# Editing a minibinder against Shewanella FliT

The binder covered a largely helical surface of FliT, the flagellar chaperone for FliD, from Shewanella. Leucines, valines and a phenylalanine lay there among glutamines and charged side chains, and a short loop bordered one end.

Target sequence: MHHSQINTQNVVSTLDSLNEQMNEIIRQVTTLSIDNENIDFLVLKLQEFVGQRQLLLEALVADEQFVDRDYLQLQFSLTQACTEKANVFLLDRQALLHAGSNSQRHINVYKSIDANR

Starting binder, 93 residues: MKIKLKKLDRNTPGPEAFFNIKLGGLDANTPVAKLVLAYDDAVKNYDENIEKVEKLAEEIKSIDINDVSDEDALILDYGKFLVRIVEKIERLS

Folding the sequences together gives this model.
């Protein structure tokens, strides 16, 4: 059916945009200080983008007209790479938090301090 | 400094649940979680693991999502997706 190819280009474009946004989030969380108040929000956004990305991949998998094996392999490999980078980040933060565990705890109450920025 | 993770339920998409396993938010030691993690690992080297991948895929397909806990149902849903995408890639090769 000719119409699924048009929707496929929109799905591919959206996947590429999501990949860029996920890579930017990973860059930000790796450069921010360990006590930065935005990290919890960025991790939440990353989780949401992973979910959105997987729904689009399911659509390509279910689409009998989509036959680009190399693209599916690329996107599958990118998913695995992204989740591994996130896991490394989490393990690094757990190690840093353990080293400083007696000094400070972060609870999501920081927005009252940042109101004038 | 704890990373806050989204609370999960049966309405959460499976990829978000599997991502939470990687972030330490879900129990990775249940039989379902171990099965899906083993499949995910085996497909990284598919050509070296063909028989293992095929065996694990059949195990994942055989589990009724209604017979597992809410958390395992999310993980299983992602595992079934992994099986579908891998099998499509192989059909197209």
């Amino acid at each position: 059916m000719h119409h699924s190819q048009i929707n496929t280009q929109n799905v591919v474009s959206t996947l590429d945009s999501l990949n860029e946004q996920m890579n930017e989030i990973i860059r930000q969380v790796t450069t921010l200080s360990i006590d930065n108040e935005n990290i919890d929000f960025l991790v939440l956004k990353l989780q949401e983008f992973v979910g959105q990305r997987q729904l689009l991949l399911e659509a390509l998998v279910a689409d009998e007209q989509f036959v680009d094996r190399d693209y599916l392999q690329l996107q599958f490999s990118l998913t695995q790479a992204c989740t591994e980078k996130a896991n490394v980040f989490l393990l690094d933060r757990q190690a840093l938090l353990h080293a400083g565990s007696n000094s400070q705890r972060h609870i999501n109450v920081y927005k009252s301090i940042d109101a004038n920025r | 400094m704890k990373i806050k993770l989204k609370k999960l339920d049966r309405n959460t998409p499976g990829p978000e649940a599997f991502f939470n396993i990687k972030l330490g938010g879900l129990d990775a030691n249940t039989p379902v979680a171990k099965l899906v993690l083993a499949y995910d690992d085996a497909v990284k080297n598919y050509d070296e693991n063909i028989e293992k991948v095929e065996k694990l895929a059949e195990e994942i397909k055989s589990i009724d999502i209604n017979d597992v806990s809410d958390e395992d149902a999310l993980i299983l849903d992602y595992g079934k997706f992994l099986v579908r995408i891998v099998e499509k890639i192989e059909r197209l090769s």

All structures and binding effects described here came from computation, and none was measured in a laboratory. Each round edited the best design so far, called the parent, and was compared with it.

## Round 1: L23F, F81N and I89V

Together, L23F, F81N and I89V were predicted to weaken binding. Phe23 lost the leucine's contact with target Leu90. In binder helix 4, Asn81 kept target Glu58 but released Gln54 and Leu57, while Val89 lost a backbone hydrogen bond to target Arg69. The binder also shifted, drawing its Ile85 off target Phe76. Reduced nonpolar packing was a plausible cause, though no single edit could be blamed.

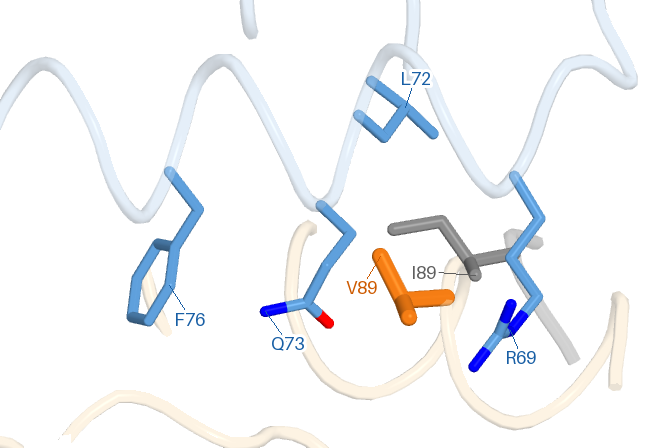
I89V near Arg69, Leu72 and Phe76, with the old side chain in gray, the new one in orange and target residues in blue. In every panel, a dashed line is a polar contact in that particular model; a bond that most other predictions lack is treated as absent in the text.

## Round 2: I89E

With I89E alone, predicted affinity fell. Glutamate kept the isoleucine's contacts with target Arg69 and Leu72 and added a hydrogen bond to the backbone of Gln73. Placing a charge against Leu72 may have cost more than that bond repaid. Binder Asp77 also came close to the like-charged target Glu58.

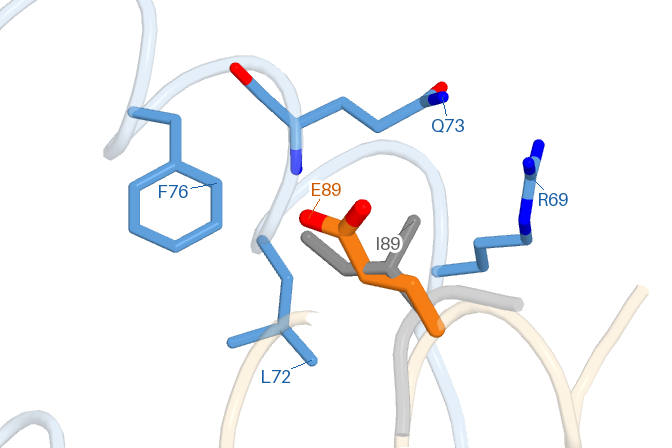
I89E beside target Arg69, Leu72 and Gln73.

## Round 3: F19K

F19K left predicted affinity about level, and the parent stayed. In binder helix 1, Phe19 had rested on target Leu46, Gln47 and Ala86. Lysine found no lasting partner, and the binder shifted. The contacts did not explain why losing the ring cost so little.

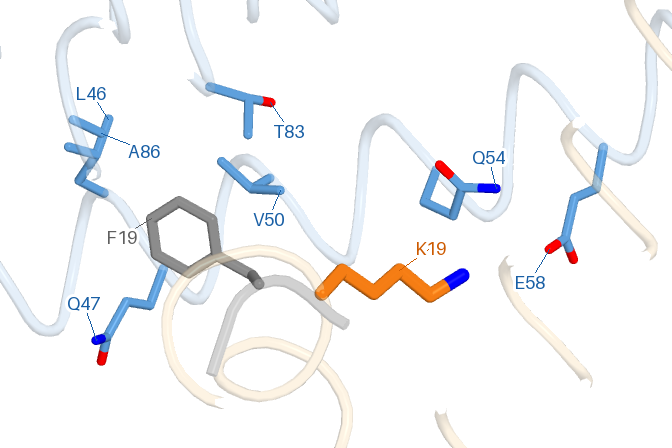
F19K with target Leu46, Gln47 and Ala86.

## Round 4: L82Y, R84Q and L92R

The combination of L82Y, R84Q and L92R was predicted to be very harmful. Tyr82 still met target Phe76, but Gln84 gave up the arginine's salt bridge to target Glu58. Arg92 lost the leucine's contact with target Val67 and lay against Arg69, another positive side chain. The binder adopted a different pose, so these local changes could not be weighed separately.

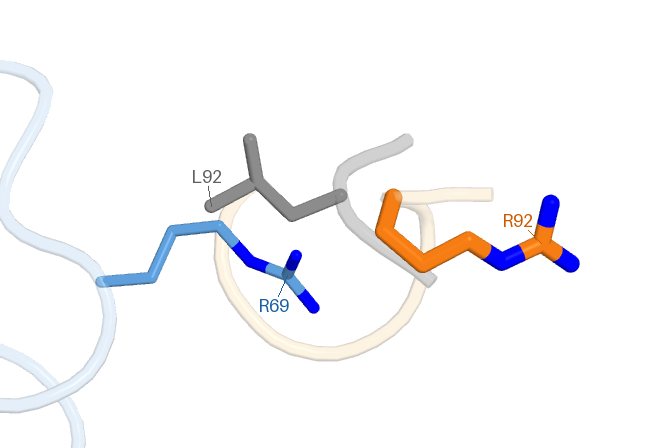
L92R near target Arg69, with the old binder laid onto the new pose.

## Round 5: I85E

Predicted affinity fell sharply with I85E. Ile85, in helix 4, had packed against target Val61 and Phe76, and the variant could not be placed reliably on the target. Burying a carboxylate between nonpolar side chains strips away its water without supplying a partner, which probably accounted for the loss.

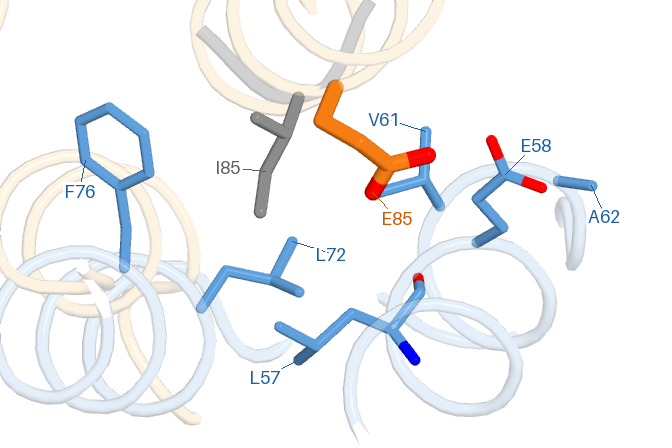
I85E near target Val61 and Phe76, with the variant laid onto the earlier design's pose.

## Round 6: M1E, K88N and I89F

M1E, K88N and I89F were jointly predicted to weaken binding severely, and no dependable pose emerged. Met1 had lacked a regular partner, but Lys88 had hydrogen-bonded to the target backbone at Leu60, Val61, Asp63 and Phe66. Asparagine is shorter and uncharged, and probably could not replace it. Phe89 might also have crowded target Arg69 and Leu72, where isoleucine had sat.

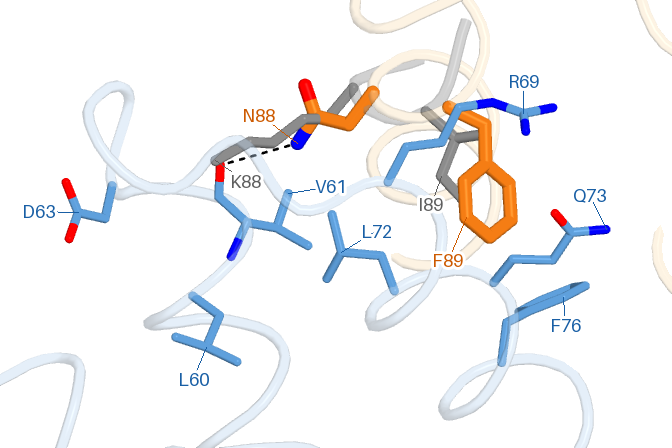
I89F and K88N with target Leu60, Val61, Asp63, Arg69 and Leu72.

## Round 7: E16N

Predicted affinity rose with E16N, and this variant became the parent. Glu16, in helix 1, had lain against target Gln47 and Gly51. Asparagine stayed on Gln47 and hydrogen-bonded to its backbone. An amide can donate a hydrogen bond where a carboxylate cannot, which may have helped in this setting.

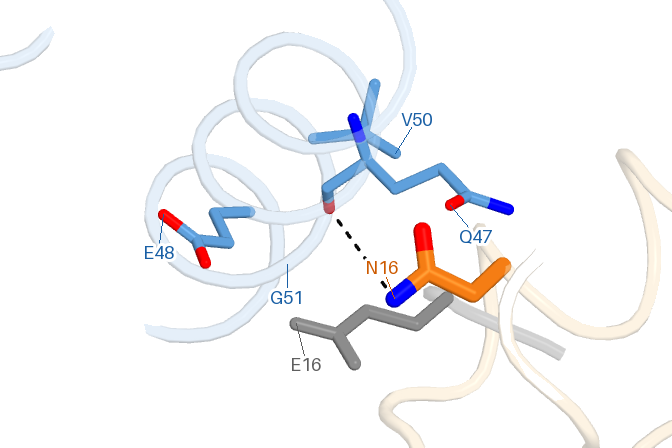
E16N beside target Gln47 and Gly51.

## Round 8: P15A

P15A was predicted to strengthen binding and was carried forward. Alanine retained the proline's packing on target Val50 and Gln54 and added a backbone hydrogen bond to Gln54. Proline has no backbone NH, so replacing it probably freed a donor near the start of helix 1. Binder Pro13 also gained contact with target Leu55, and binder Asn20 bonded to target Gln47.

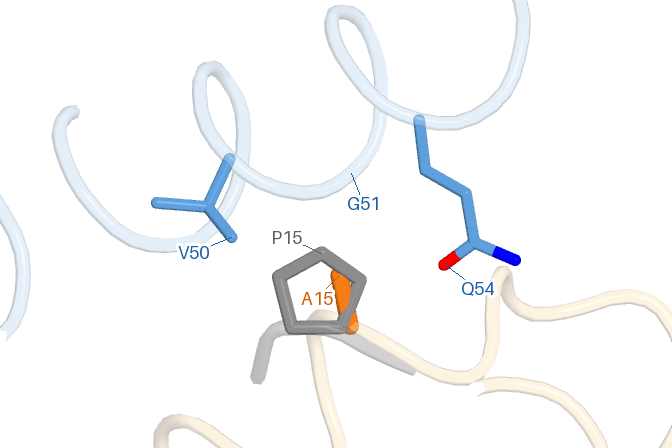
P15A with target Val50, Gly51 and Gln54.

## Round 9: N16G, K44F and D77G

Introducing N16G, K44F and D77G lowered predicted affinity. Gly16 lost the asparagine's contacts with target Gln47 and Gly51. Gly77 shed an unfavorable approach to target Glu58, but also a hydrogen bond to Gln54. Phe44, in helix 2, gave up a salt bridge to target Glu84, and binder Lys22 lost its own. These polar losses may have added up, and glycines can also loosen helices.

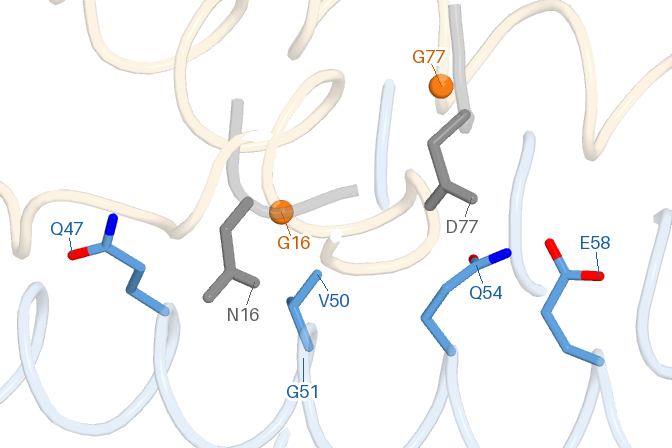
N16G and D77G near target Gln47, Gly51, Gln54 and Glu58.

## Round 10: F19W

F19W was predicted to be harmless but brought no clear gain, so it was not kept. The larger ring preserved contacts with target Leu46, Gln47 and Ala86 and extended to Val50 and Thr83. Since lysine had also been tolerated in an earlier parent, the amount of packing here seemed to matter little.

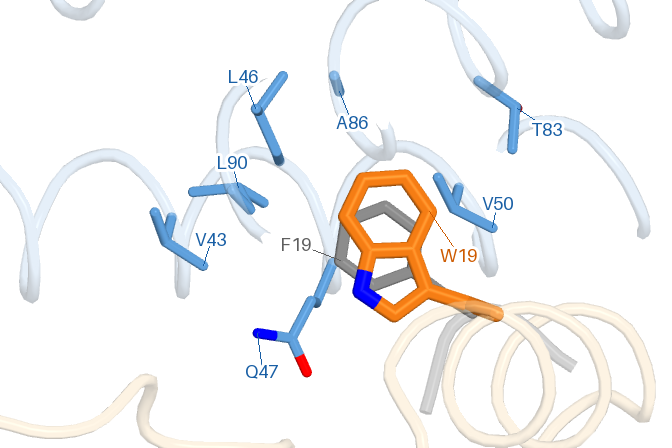
F19W among target Leu46, Gln47, Val50, Thr83 and Ala86.

## Round 11: L5F

Predicted affinity hardly moved with L5F, leaving the parent in place. Both side chains, in the binder's N-terminal loop, leaned on target Gln47, while neighboring binder Lys6 lost a backbone hydrogen bond to it. The ring found no new partner to make use of its extra surface.

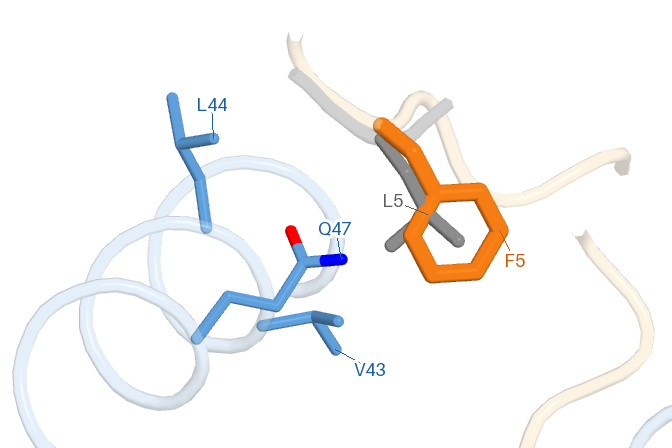
L5F beside target Val43, Leu44 and Gln47.

## Round 12: I3L, N16E and L23I

I3L, N16E and L23I together raised predicted affinity, and all three entered the parent. Leu3 kept target Leu90 but left Val43, and Ile23 packed on Leu90 as leucine had. The restored Glu16 lay against target Gln47 and Gly51, bonding to Gln47 through its own backbone.

A better fit around Leu90 was possible, but the contacts offered no clear explanation and no edit was isolated. The advantage of asparagine in round 7 did not make it indispensable.

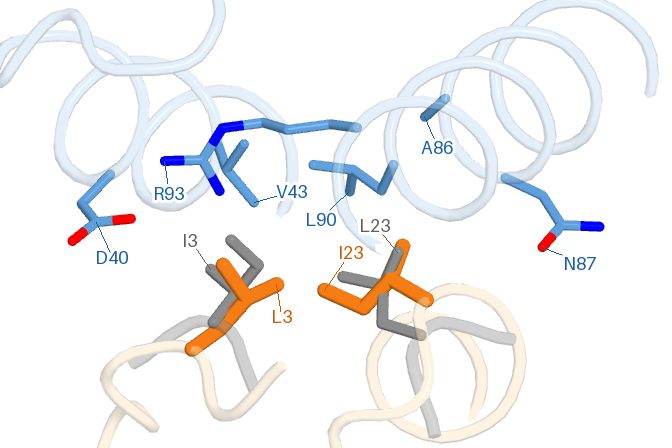
I3L and L23I around target Val43 and Leu90.

## Round 13: K6L

K6L was predicted to be neutral and was set aside. Lys6, in the N-terminal loop, had packed on target Leu44, whereas leucine only grazed Gln47. Binder Glu16 lost its backbone bond to target Gln47, and binder Phe19 gained contact with target Thr83. These small exchanges may have balanced out.

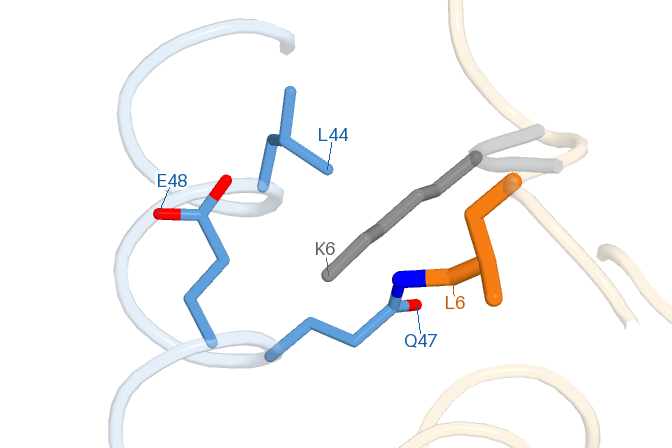
K6L near target Leu44 and Gln47.

## Round 14: Y78L

Y78L was predicted to weaken binding greatly. Tyr78, in helix 4, had only brushed target Gln54 and Thr79, while leucine packed on Gln54 and Cys82 in a different pose. Such light original contacts did not explain so large a loss. The tyrosine may have supported the binder's own shape or its seating on the target.

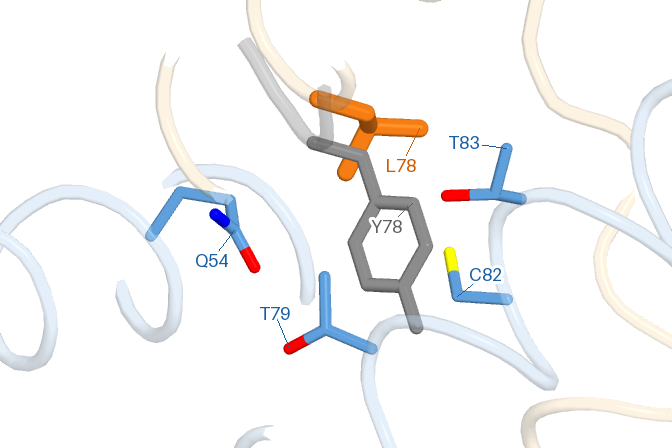
Y78L with target Gln54, Thr79 and Cys82, the old binder laid onto the new pose.

## Round 15: F81H

With F81H, predicted affinity held steady and the parent was retained. Histidine lost the phenylalanine's contact with target Leu57 but kept Gln54 and Glu58, hydrogen-bonding to the latter. Binder Asp77 also moved clear of that glutamate. On this partly polar patch, better polar pairing may have offset reduced packing.

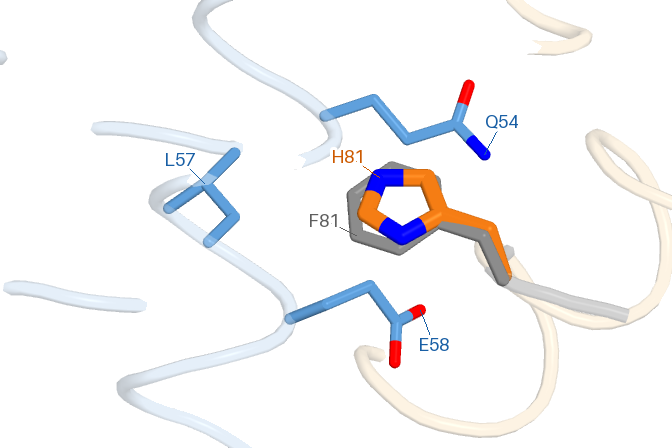
F81H against target Gln54, Leu57 and Glu58.

## Round 16: M1T, G14N and L92W

Predicted affinity dropped steeply with M1T, G14N and L92W. Thr1 lost the methionine's contact with target Arg93, and Asn14 bonded to target Gln54 through its side chain where glycine had used its backbone. Trp92 spread beyond target Val67 and Arg69 onto Phe66, Asp68 and Leu72, and binder Glu90 gained a salt bridge to Arg69.

Meanwhile, binder Pro13, Glu16 and Phe19 each lost an interaction. Gains at one end may have unsettled the other, though the responsible edit remained unknown.

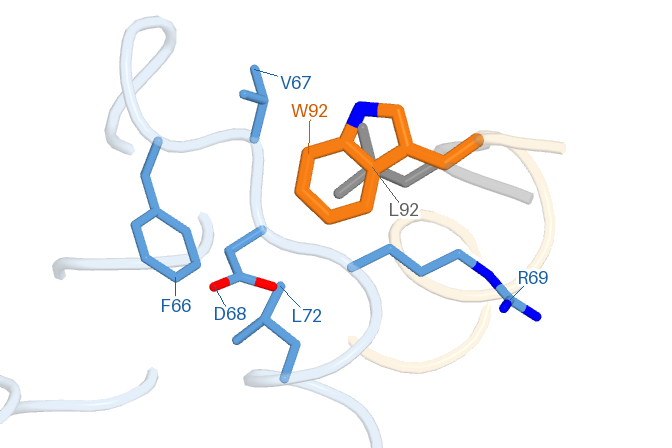
L92W beside target Phe66, Val67, Asp68, Arg69 and Leu72.

## Round 17: I85V

I85V was predicted to be harmless, without improving on the parent. The shorter side chain no longer reached target Leu57 but still packed on Val61 and Phe76. Set beside the glutamate of round 5, this suggested that nonpolar character mattered more here than exact size.

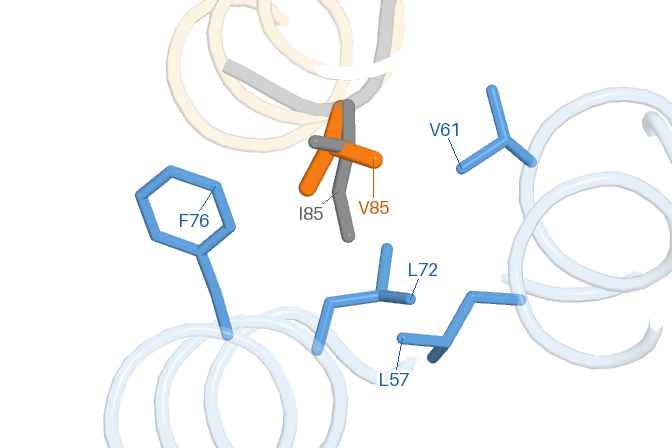
I85V with target Leu57, Val61 and Phe76.

## Round 18: A15I

A15I made little difference to predicted affinity, so alanine stayed. Isoleucine kept the packing on target Val50 and Gln54 and the backbone bond to Gln54. That fitted the inference from round 8, since both residues offer the backbone NH that proline lacks.

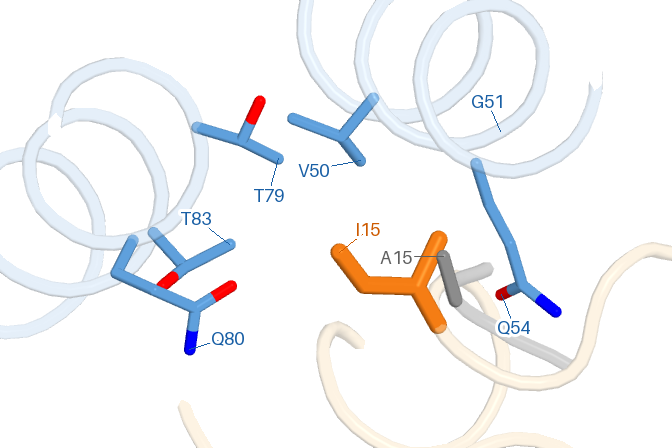
A15I near target Val50, Gly51 and Gln54.

## Round 19: M1I, I23K and F81L

As a group, M1I, I23K and F81L were predicted to be harmful. Ile1 moved from target Arg93 to His98. Lys23 kept target Leu90, reached Val43 and hydrogen-bonded to Gln47, but brought a charge into fairly nonpolar surroundings. Leu81 lost target Leu57 without forming the bond that histidine had made to Glu58. Either of these last two changes could have contributed.

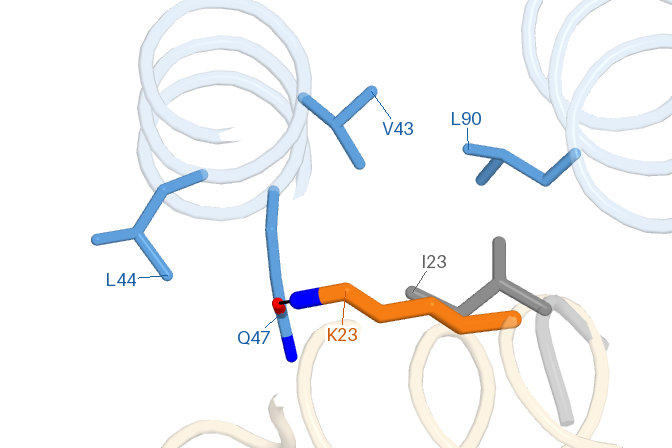
I23K among target Val43, Gln47 and Leu90.

## The final design

The best design was the one from round 12. It differed from the start by I3L, P15A and L23I, position 16 having returned to glutamate. It was predicted to bind far better than the starting binder, with a confidently modelled interface.

Final sequence: MKLKLKKLDRNTPGAEAFFNIKIGGLDANTPVAKLVLAYDDAVKNYDENIEKVEKLAEEIKSIDINDVSDEDALILDYGKFLVRIVEKIERLS

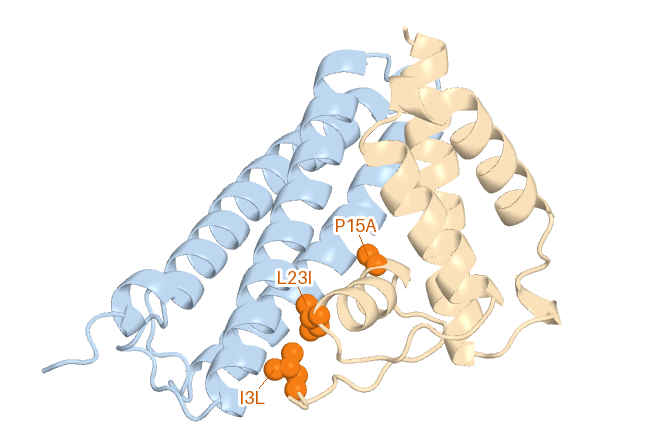
The final complex, with the target in pale blue, the binder in pale orange and side chains that differ from the start as orange spheres.

## What this target wants from a binder

The predictions favored a nonpolar face on helix 4, with binder Leu82, Ile85 and Val86 against target Phe76, and Ile89 against target Leu72. Position 85 accepted isoleucine or valine, while glutamate was unfavorable at both 85 and 89. Position 81 took either phenylalanine or histidine, and Tyr78 was worth keeping despite its slight contact.

Around that face, the best design retained Lys88 on the target backbone, Arg84 paired with target Glu58, Lys22 and Lys44 paired with target Glu84, and Leu92 on target Val67. Variants that disturbed these had lower predicted affinity, although always with other edits present.

In helix 1, the predictions favored alanine or isoleucine over proline at position 15, probably for the backbone bond to target Gln54. Glutamate and asparagine could each serve at position 16, and aliphatic side chains at 3 and 23 covered target Leu90. Extra bulk at 5, 15 or 19 brought no predicted gain, so the preference was for a preserved pose and an uncharged core over simply adding contacts.